Interviewer: A glutamate on a helix, one turn from a pair of tyrosines, marks this site on a DUF4219 domain-containing protein from Sesamum. The site also includes an extended strand near the N-terminus.

The target is MSSLAKQISVPIFSGQNYDYWAIKMKTYFQSHKLWEIVEEGVTLPEDSSTSSSAEKGKLENKKAKDSEALYYIQTAVADHIFSRISVATSAKEAWNILQKEYQGSAKVRIIKLQTLRSDFEK

The starting nanobody is QLQLVESGGGLVQAGGSMRLSCAASGTSNPDLNGWHRQAPGKQRELVARIIGGAIRYDDSVKGRFTISRDNTKNTVYLQMNSLKVEDTAVYYCAARVLYRSGGELILYEYWGQGTQVTVSS

A model of the two together, with the target as the first chain:
């Protein structure tokens, strides 16, 4: 009768508070079983002897998961941030661009955000 | 709020064809993105999905089912050909709705109430 869907909200990253955004975004990916593809990426096999039909099917599933994760990263950033990641063709690439550009000066702030992360994980 | 109206389900003999439709109303800009199905005693599984222009089919339906979307009518379709008894299930369409509130992106995924497809031998 009724339709029902529940999703986790994520902040829109506009250039501030990267660590807070990254924690919430990672939590979203973990709950949807997408974090592994963001962290590890999709590795294309070059080996001719290891590509069975089952292995090719698993690769295509990983590619689809990668496209989905990339889409979510793209929708979770403000327009001016999107222009910086628009060159990325994978979720891992997009994530690494944001991490490299915005995380580096915030390591001292990570300790202060650990209290907020505890509240967020509830 | 968002309403997903499914049509096209019913009884069909093996080898036959059927077309499911799902129209969205009640909110702006729903992203009608796919179809799932649930057979008795089994978990709901993906049948077909359109995200960002990419189309993915479950292996059991590839080559027999075709998903398409008409964004001007907010409608997604599933054309099912060469139906098998194993395709018997309740079929659900899926949509996403994006809300921006207070600097946050809120994503909801909705499913229709489902339509029964029964394939007889």
């Amino acid at each position: 009768m009724s339709s029902l869907a529940k999703q986790i909200s994520v902040p829109i990253f506009s250039g501030q508070n990267y660590d807070y955004w990254a924690i919430k975004m990672k939590t979203y990916f973990q709950s949807h079983k997408l974090w592994e593809i963001v962290e590890e990426g999709v590795t294309l096999p070059e080996d001719s002897s290891t590509s069975s039909s089952a292995e090719k099917g698993k690769l295509e599933n990983k590619k689809a998961k990668d496209s989905e994760a990339l889409y979510y990263i793209q929708t979770a950033v403000a327009d001016h941030i999107f222009s910086r990641i628009s060159v990325a063709t994978s979720a891992k690439e997009a994530w690494n661009i944001l991490q490299k550009e915005y995380q580096g000066s915030a390591k001292v702030r990570i300790i202060k955000l650990q209290t907020l992360r505890s509240d967020f994980e509830k | 709020q968002l309403q997903l109206v499914e049509s096209g389900g019913g009884l069909v003999q093996a080898g036959g064809s059927m077309r499911l439709s799902c129209a969205a109303s009640g909110t702006s800009n729903p992203d009608l993105n796919g179809w799932h199905r649930q057979a008795p005693g089994k978990q709901r599984e993906l049948v077909a999905r359109i995200i960002g222009g990419a189309i993915r089919y479950d292996d059991s339906v590839k080559g027999r089912f075709t998903i398409s979307r008409d964004n001007t009518k907010n409608t997604v379709y599933l054309q099912m050909n060469s139906l098998k008894v194993e395709d018997t299930a309740v079929y659900y369409c899926a949509a996403r709705v994006l809300y921006r509130s207070g600097g946050e992106l809120i994503l909801y995924e909705y499913w229709g109430q489902g339509t029964q497809v029964t394939v007889s031998s």

How do they meet?

Designer: The nanobody's CDR3 runs along the strand, while CDR2 faces the helix carrying the target's E68, Y71 and Y72. Every structure and binding outcome here is computed, not measured. Each round is compared with the best design so far, the reference.

Interviewer: What do the CDR3 swaps L105W/I106Y do?

Designer: They are predicted to weaken binding. L105 nestles among the target's V10, I12, T75 and A76, and I106 touches its S9. The variant cannot be placed reliably; perhaps the rings are too bulky.

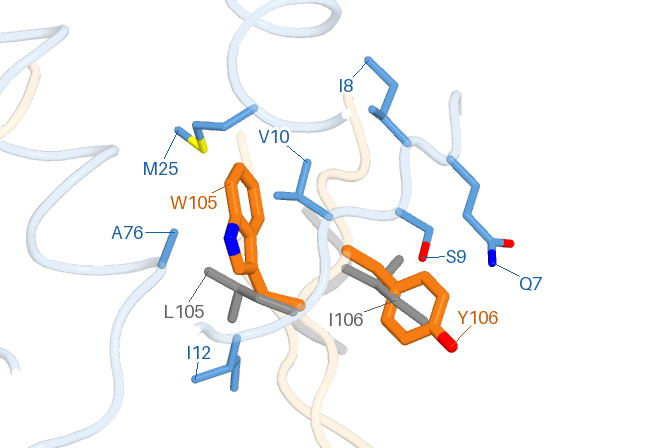
L105W/I106Y near target S9, V10, I12 and A76, with old side chains gray, new ones orange and target residues blue. These views use one predicted model apiece and draw its polar contacts as dashes; the discussion ignores those that don't recur across predictions.

Interviewer: And R49K/L105R?

Designer: The calculation disfavors it. CDR2's R49 forms a salt bridge with target E68 in the reference, but the variant has no dependable pose. Putting a charge in L105's largely nonpolar niche is a plausible cause.

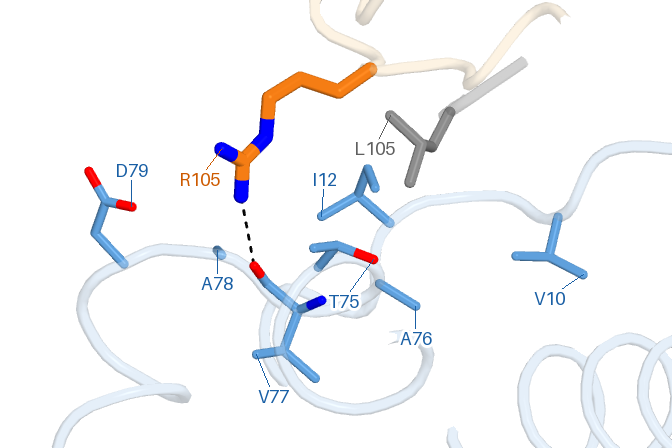
L105R near target V10, I12, T75 and A76.

Interviewer: What about R56H/L105F?

Designer: It is a poorer predicted binder. CDR2's R56 normally rests against target A64, and the new pose is again uncertain. These rounds suggest that leucine fits position 105 well, though none changes it alone.

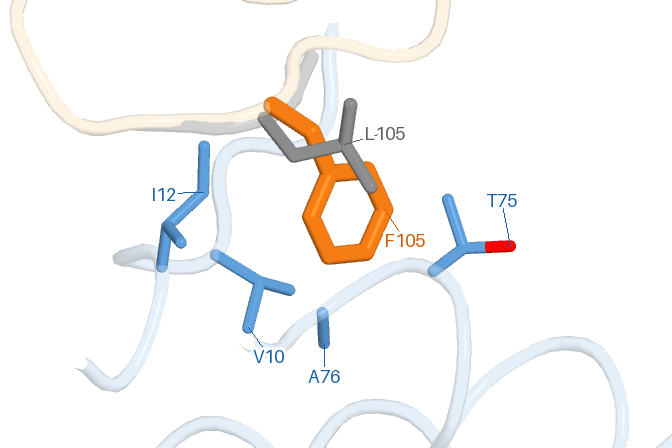
L105F among target V10, I12, T75 and A76.

Interviewer: Further along CDR3, how does Y108N/E109L fare?

Designer: It is predicted to be neutral, so the reference stays. Y108 only grazes the target, whereas N108 hydrogen-bonds to its Q7. L109 gives up glutamate's bond to that same residue but adds a backbone bond to target K6. The gains and losses may cancel.

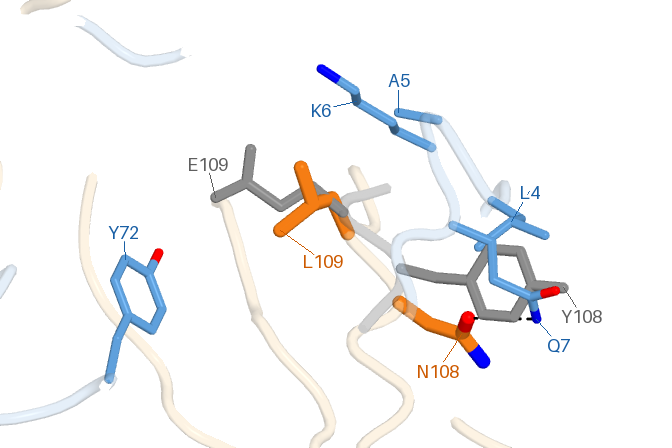
Y108N/E109L beside target L4, A5, K6 and Q7.

Interviewer: What happens with L107I?

Designer: It is a far better predicted binder and becomes the reference. The leucine touches target Q7 and Y72; the isoleucine meets target Y28 and forms a backbone hydrogen bond with I8. The binder's E109 also pairs with the backbone of target K6. Isoleucine's preference for extended conformations may help CDR3 pair with the strand.

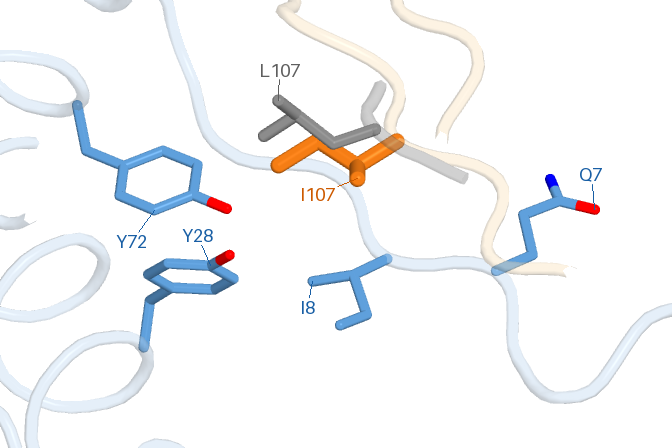
L107I with target Q7, I8, Y28 and Y72.

Interviewer: And R49A/A54M in CDR2?

Designer: Predicted binding is about unchanged, and neither swap is kept. A49 loses the salt bridge to target E68, while position 54 shifts from target A64 to S67. Either the bridge is dispensable or the methionine compensates.

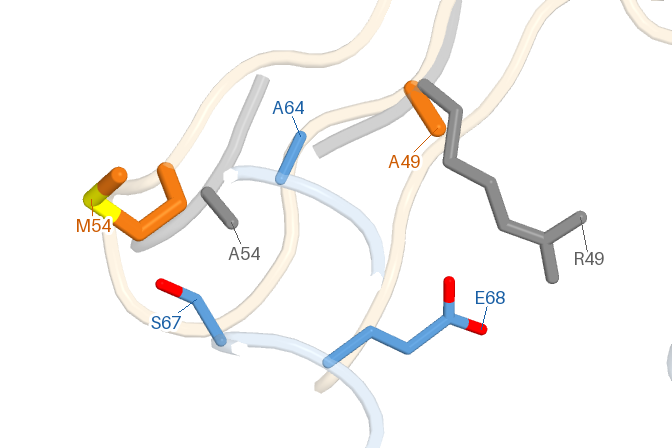
R49A/A54M near target A64, S67 and E68.

Interviewer: How about I51R/Y110Q?

Designer: That is predicted to be strongly deleterious. In the reference, CDR2's I51 lies against target E68, and CDR3's Y110 against target S3 and L4. No reliable pose emerges to show which swap matters.

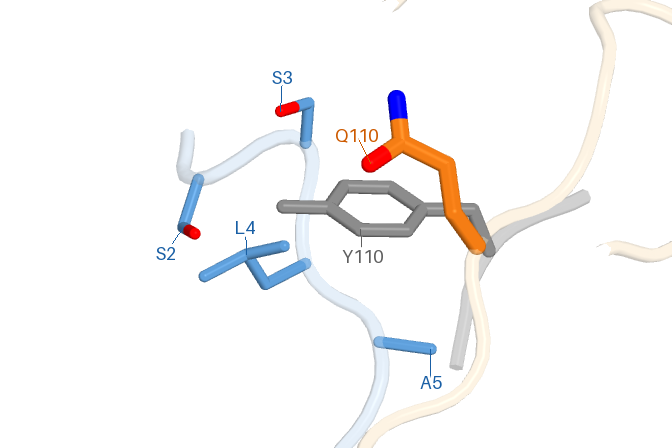
Y110Q beside target S2, S3, L4 and A5.

Interviewer: What comes of R49H/I51R/E104M/Y110M?

Designer: The set is disfavored by the calculation. R51 takes over the salt bridge to target E68 from position 49, and M104 settles against target S9, V10 and P11. However, M110 only skims the target's N-terminus, and the binder's R56 leaves target A64 and K65. Those losses may outweigh the gains.

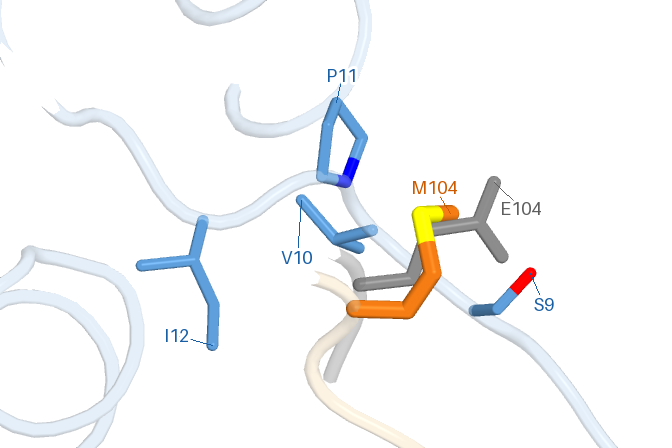
E104M beside target S9, V10, P11 and I12.

Interviewer: And I51R alone?

Designer: It is predicted to weaken binding greatly. Arginine might seem a natural partner for target E68, yet the variant cannot be positioned with confidence. I infer that a compact nonpolar side chain fits against this helix better than a long charged one.

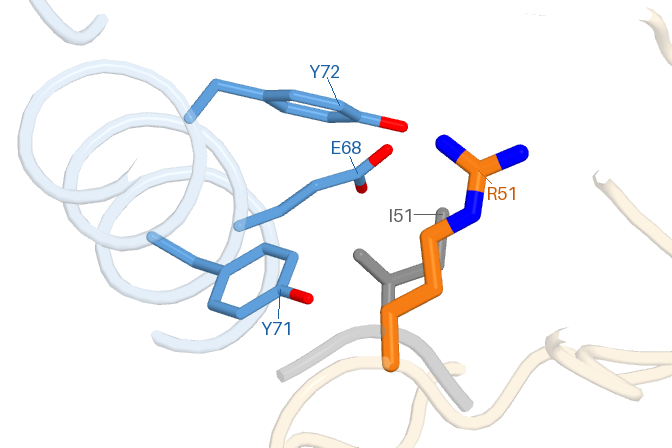
I51R laid onto the reference pose, near target E68, Y71 and Y72.

Interviewer: What does I55A/E104W do?

Designer: It is predicted to be beneficial, and both swaps carry forward. E104 hardly reaches the strand, whereas W104 covers target S9, V10 and P11. Position 55 in CDR2 stays peripheral, and the binder's R49 loses its salt bridge. The broad ring against valine and proline is a likely explanation, though it is not isolated.

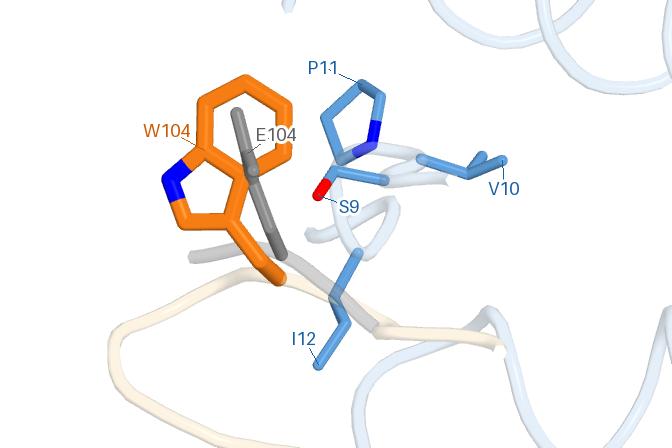
E104W beside target S9, V10, P11 and I12.

Interviewer: How does Y108F/Y110W compare?

Designer: It is a poorer predicted binder. Both tyrosines touch target L4, and neither replacement does. The binder's first three framework residues also lose contacts with the target's N-terminus, so being aromatic is apparently not enough here.

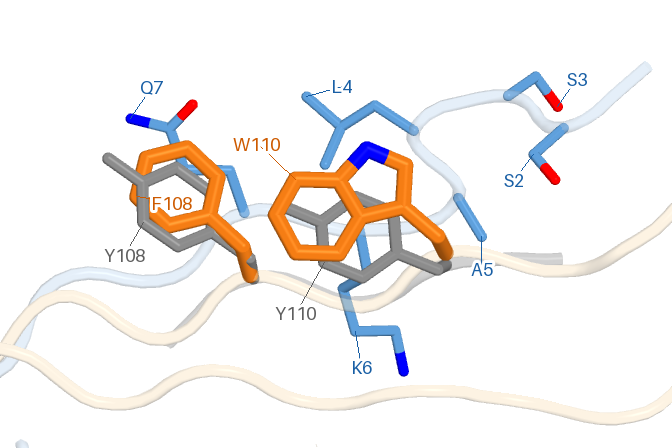
Y108F/Y110W along target S2 through Q7.

Interviewer: And L98K, in CDR3?

Designer: The calculation strongly disfavors it. L98 sits against target Y71, Y72 and T75. Lysine keeps only Y71, adding a hydrogen bond to it, which probably cannot repay the lost nonpolar contact and the cost of partly burying a charge.

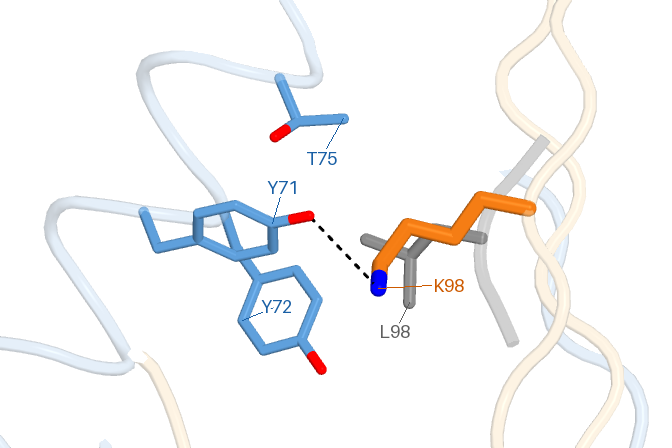
L98K against target Y71, Y72 and T75.

Interviewer: What about Y57L, in CDR2?

Designer: It is predicted to strengthen binding and gives the new reference. Either residue bonds to target N61 through its backbone, so the local contact doesn't explain this. The effect may be indirect: the binder's D31 now meets target Y71, and its L32 and R49 engage target E68.

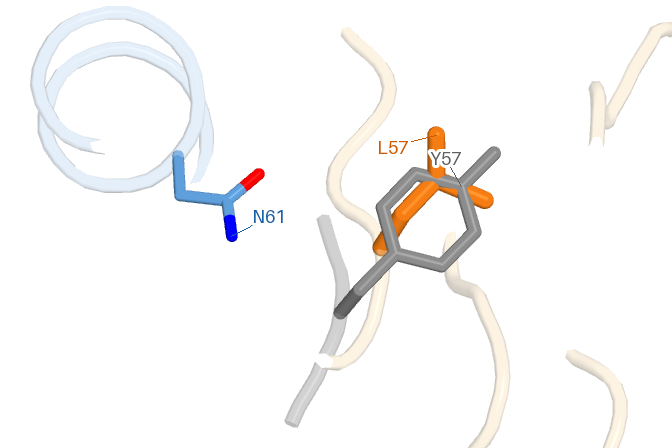
Y57L beside target N61.

Interviewer: In CDR1, what does L32D do?

Designer: It is predicted to be deleterious. L32 leans on target E68 and Y72. Aspartate hydrogen-bonds to the tyrosine but brings a negative charge close to E68, whose bridge to the binder's R49 disappears. Repulsion is the likely cost.

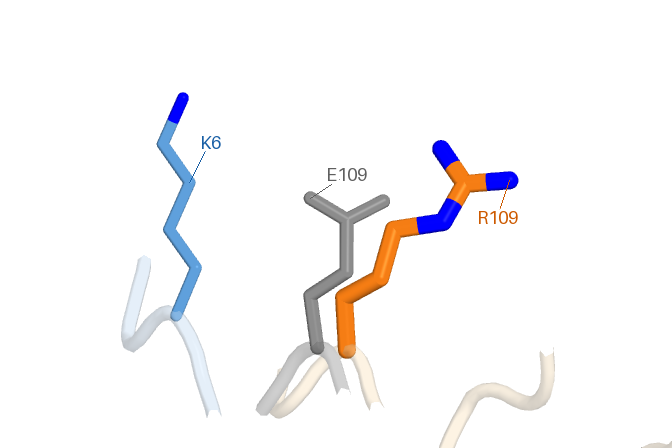
L32D near target E68 and Y72.

Interviewer: And R49A/E109R?

Designer: That is a far poorer predicted binder. R109 keeps the backbone bond to target K6, but A49 cannot bridge to target E68, and the binder's L32, I51 and R96 lose helix contacts. Since R49A is tolerated alongside A54M, I suspect arginine near the positive K6, though the reference differs.

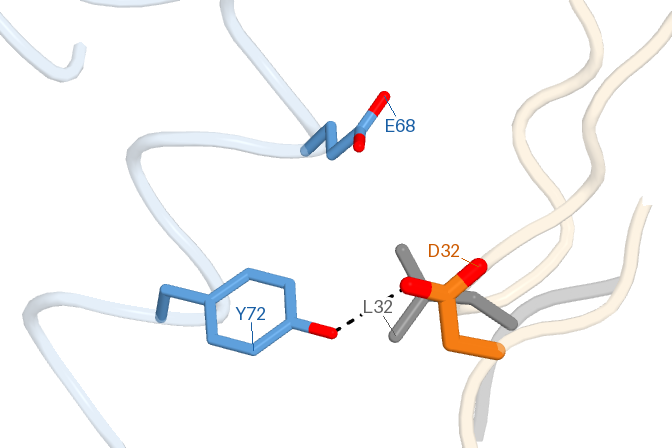
E109R beside target K6.

Interviewer: How does L32V/L57Y/I107F/E109Y fare?

Designer: It is favored by the calculation and becomes the reference. Where E109 offers just a backbone bond, Y109 also lies against target K6, I8 and H32 and hydrogen-bonds to Y28 and H32. F107 keeps isoleucine's contacts and adds target V10. V32 retains target Y72 but leaves E68, and the restored Y57 still bonds to target N61. The rings at 107 and 109 may fill space between strand and helices, but no single swap can take the credit.

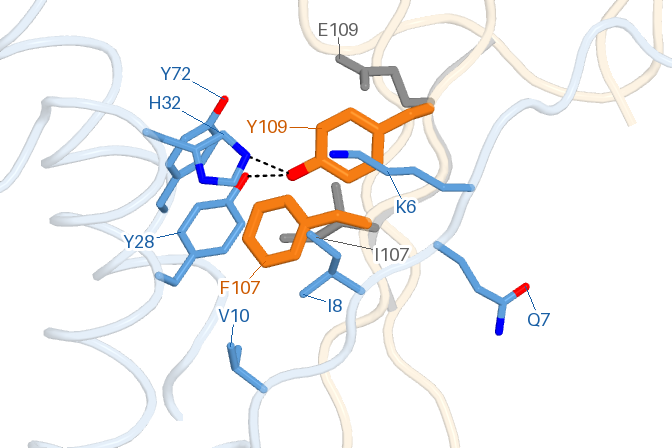
I107F/E109Y among target K6, I8, V10, Y28, H32 and Y72.

Interviewer: What about R49N/I51R?

Designer: It is predicted to weaken binding sharply. In the reference, R49 only brushes target E68, while I51 rests on both E68 and Y71. The variant has no trustworthy pose, echoing I51R alone.

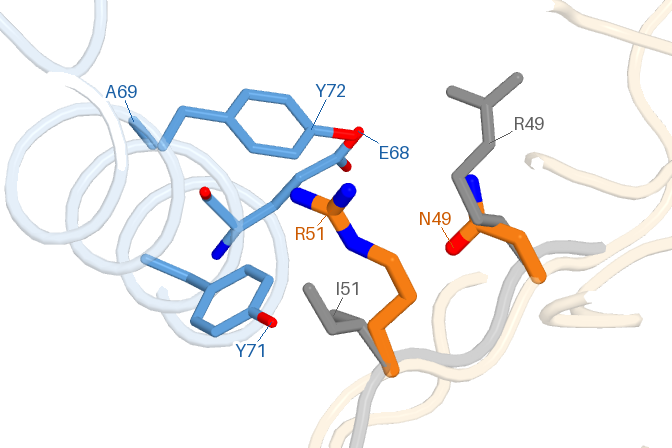
R49N/I51R laid onto the reference pose, near target E68, A69, Y71 and Y72.

Interviewer: Which design ranks highest overall?

Designer: The one carrying L32V/I55A/E104W/L107F/E109Y relative to the start. It is a far better predicted binder than the starting nanobody, with a confidently modelled interface.

Its sequence is QLQLVESGGGLVQAGGSMRLSCAASGTSNPDVNGWHRQAPGKQRELVARIIGGAARYDDSVKGRFTISRDNTKNTVYLQMNSLKVEDTAVYYCAARVLYRSGGWLIFYYYWGQGTQVTVSS

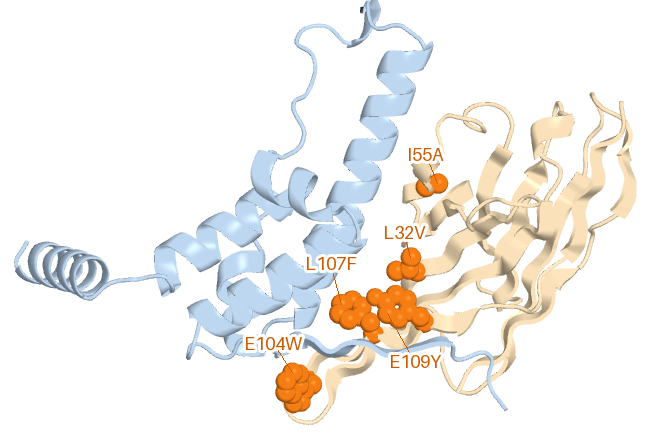
The final complex, with the target pale blue, the binder pale orange and side chains that differ from the start as orange spheres.

Interviewer: So what does this target want from a binder?

Designer: The predictions favor a CDR3 that pairs backbone to backbone with the target's strand, through binder positions 103, 105, 107 and 109. The preferred combination has tryptophan at 104, leucine at 105, isoleucine or phenylalanine at 107, and tyrosines at 108 through 110. Against the target's Y71 and Y72, they favor nonpolar side chains at binder positions 32, 51 and 98. The binder's R56 and R96 form the salt bridges to target E68 in the best design, so one from R49 appears optional.

The calculations disfavor arginine at 51, lysine at 98 and aspartate at 32, even when these offer a new polar bond. Less certainly, because those swaps come with others, they also argue against arginine at 109 and against replacing L105 with something bulkier or charged.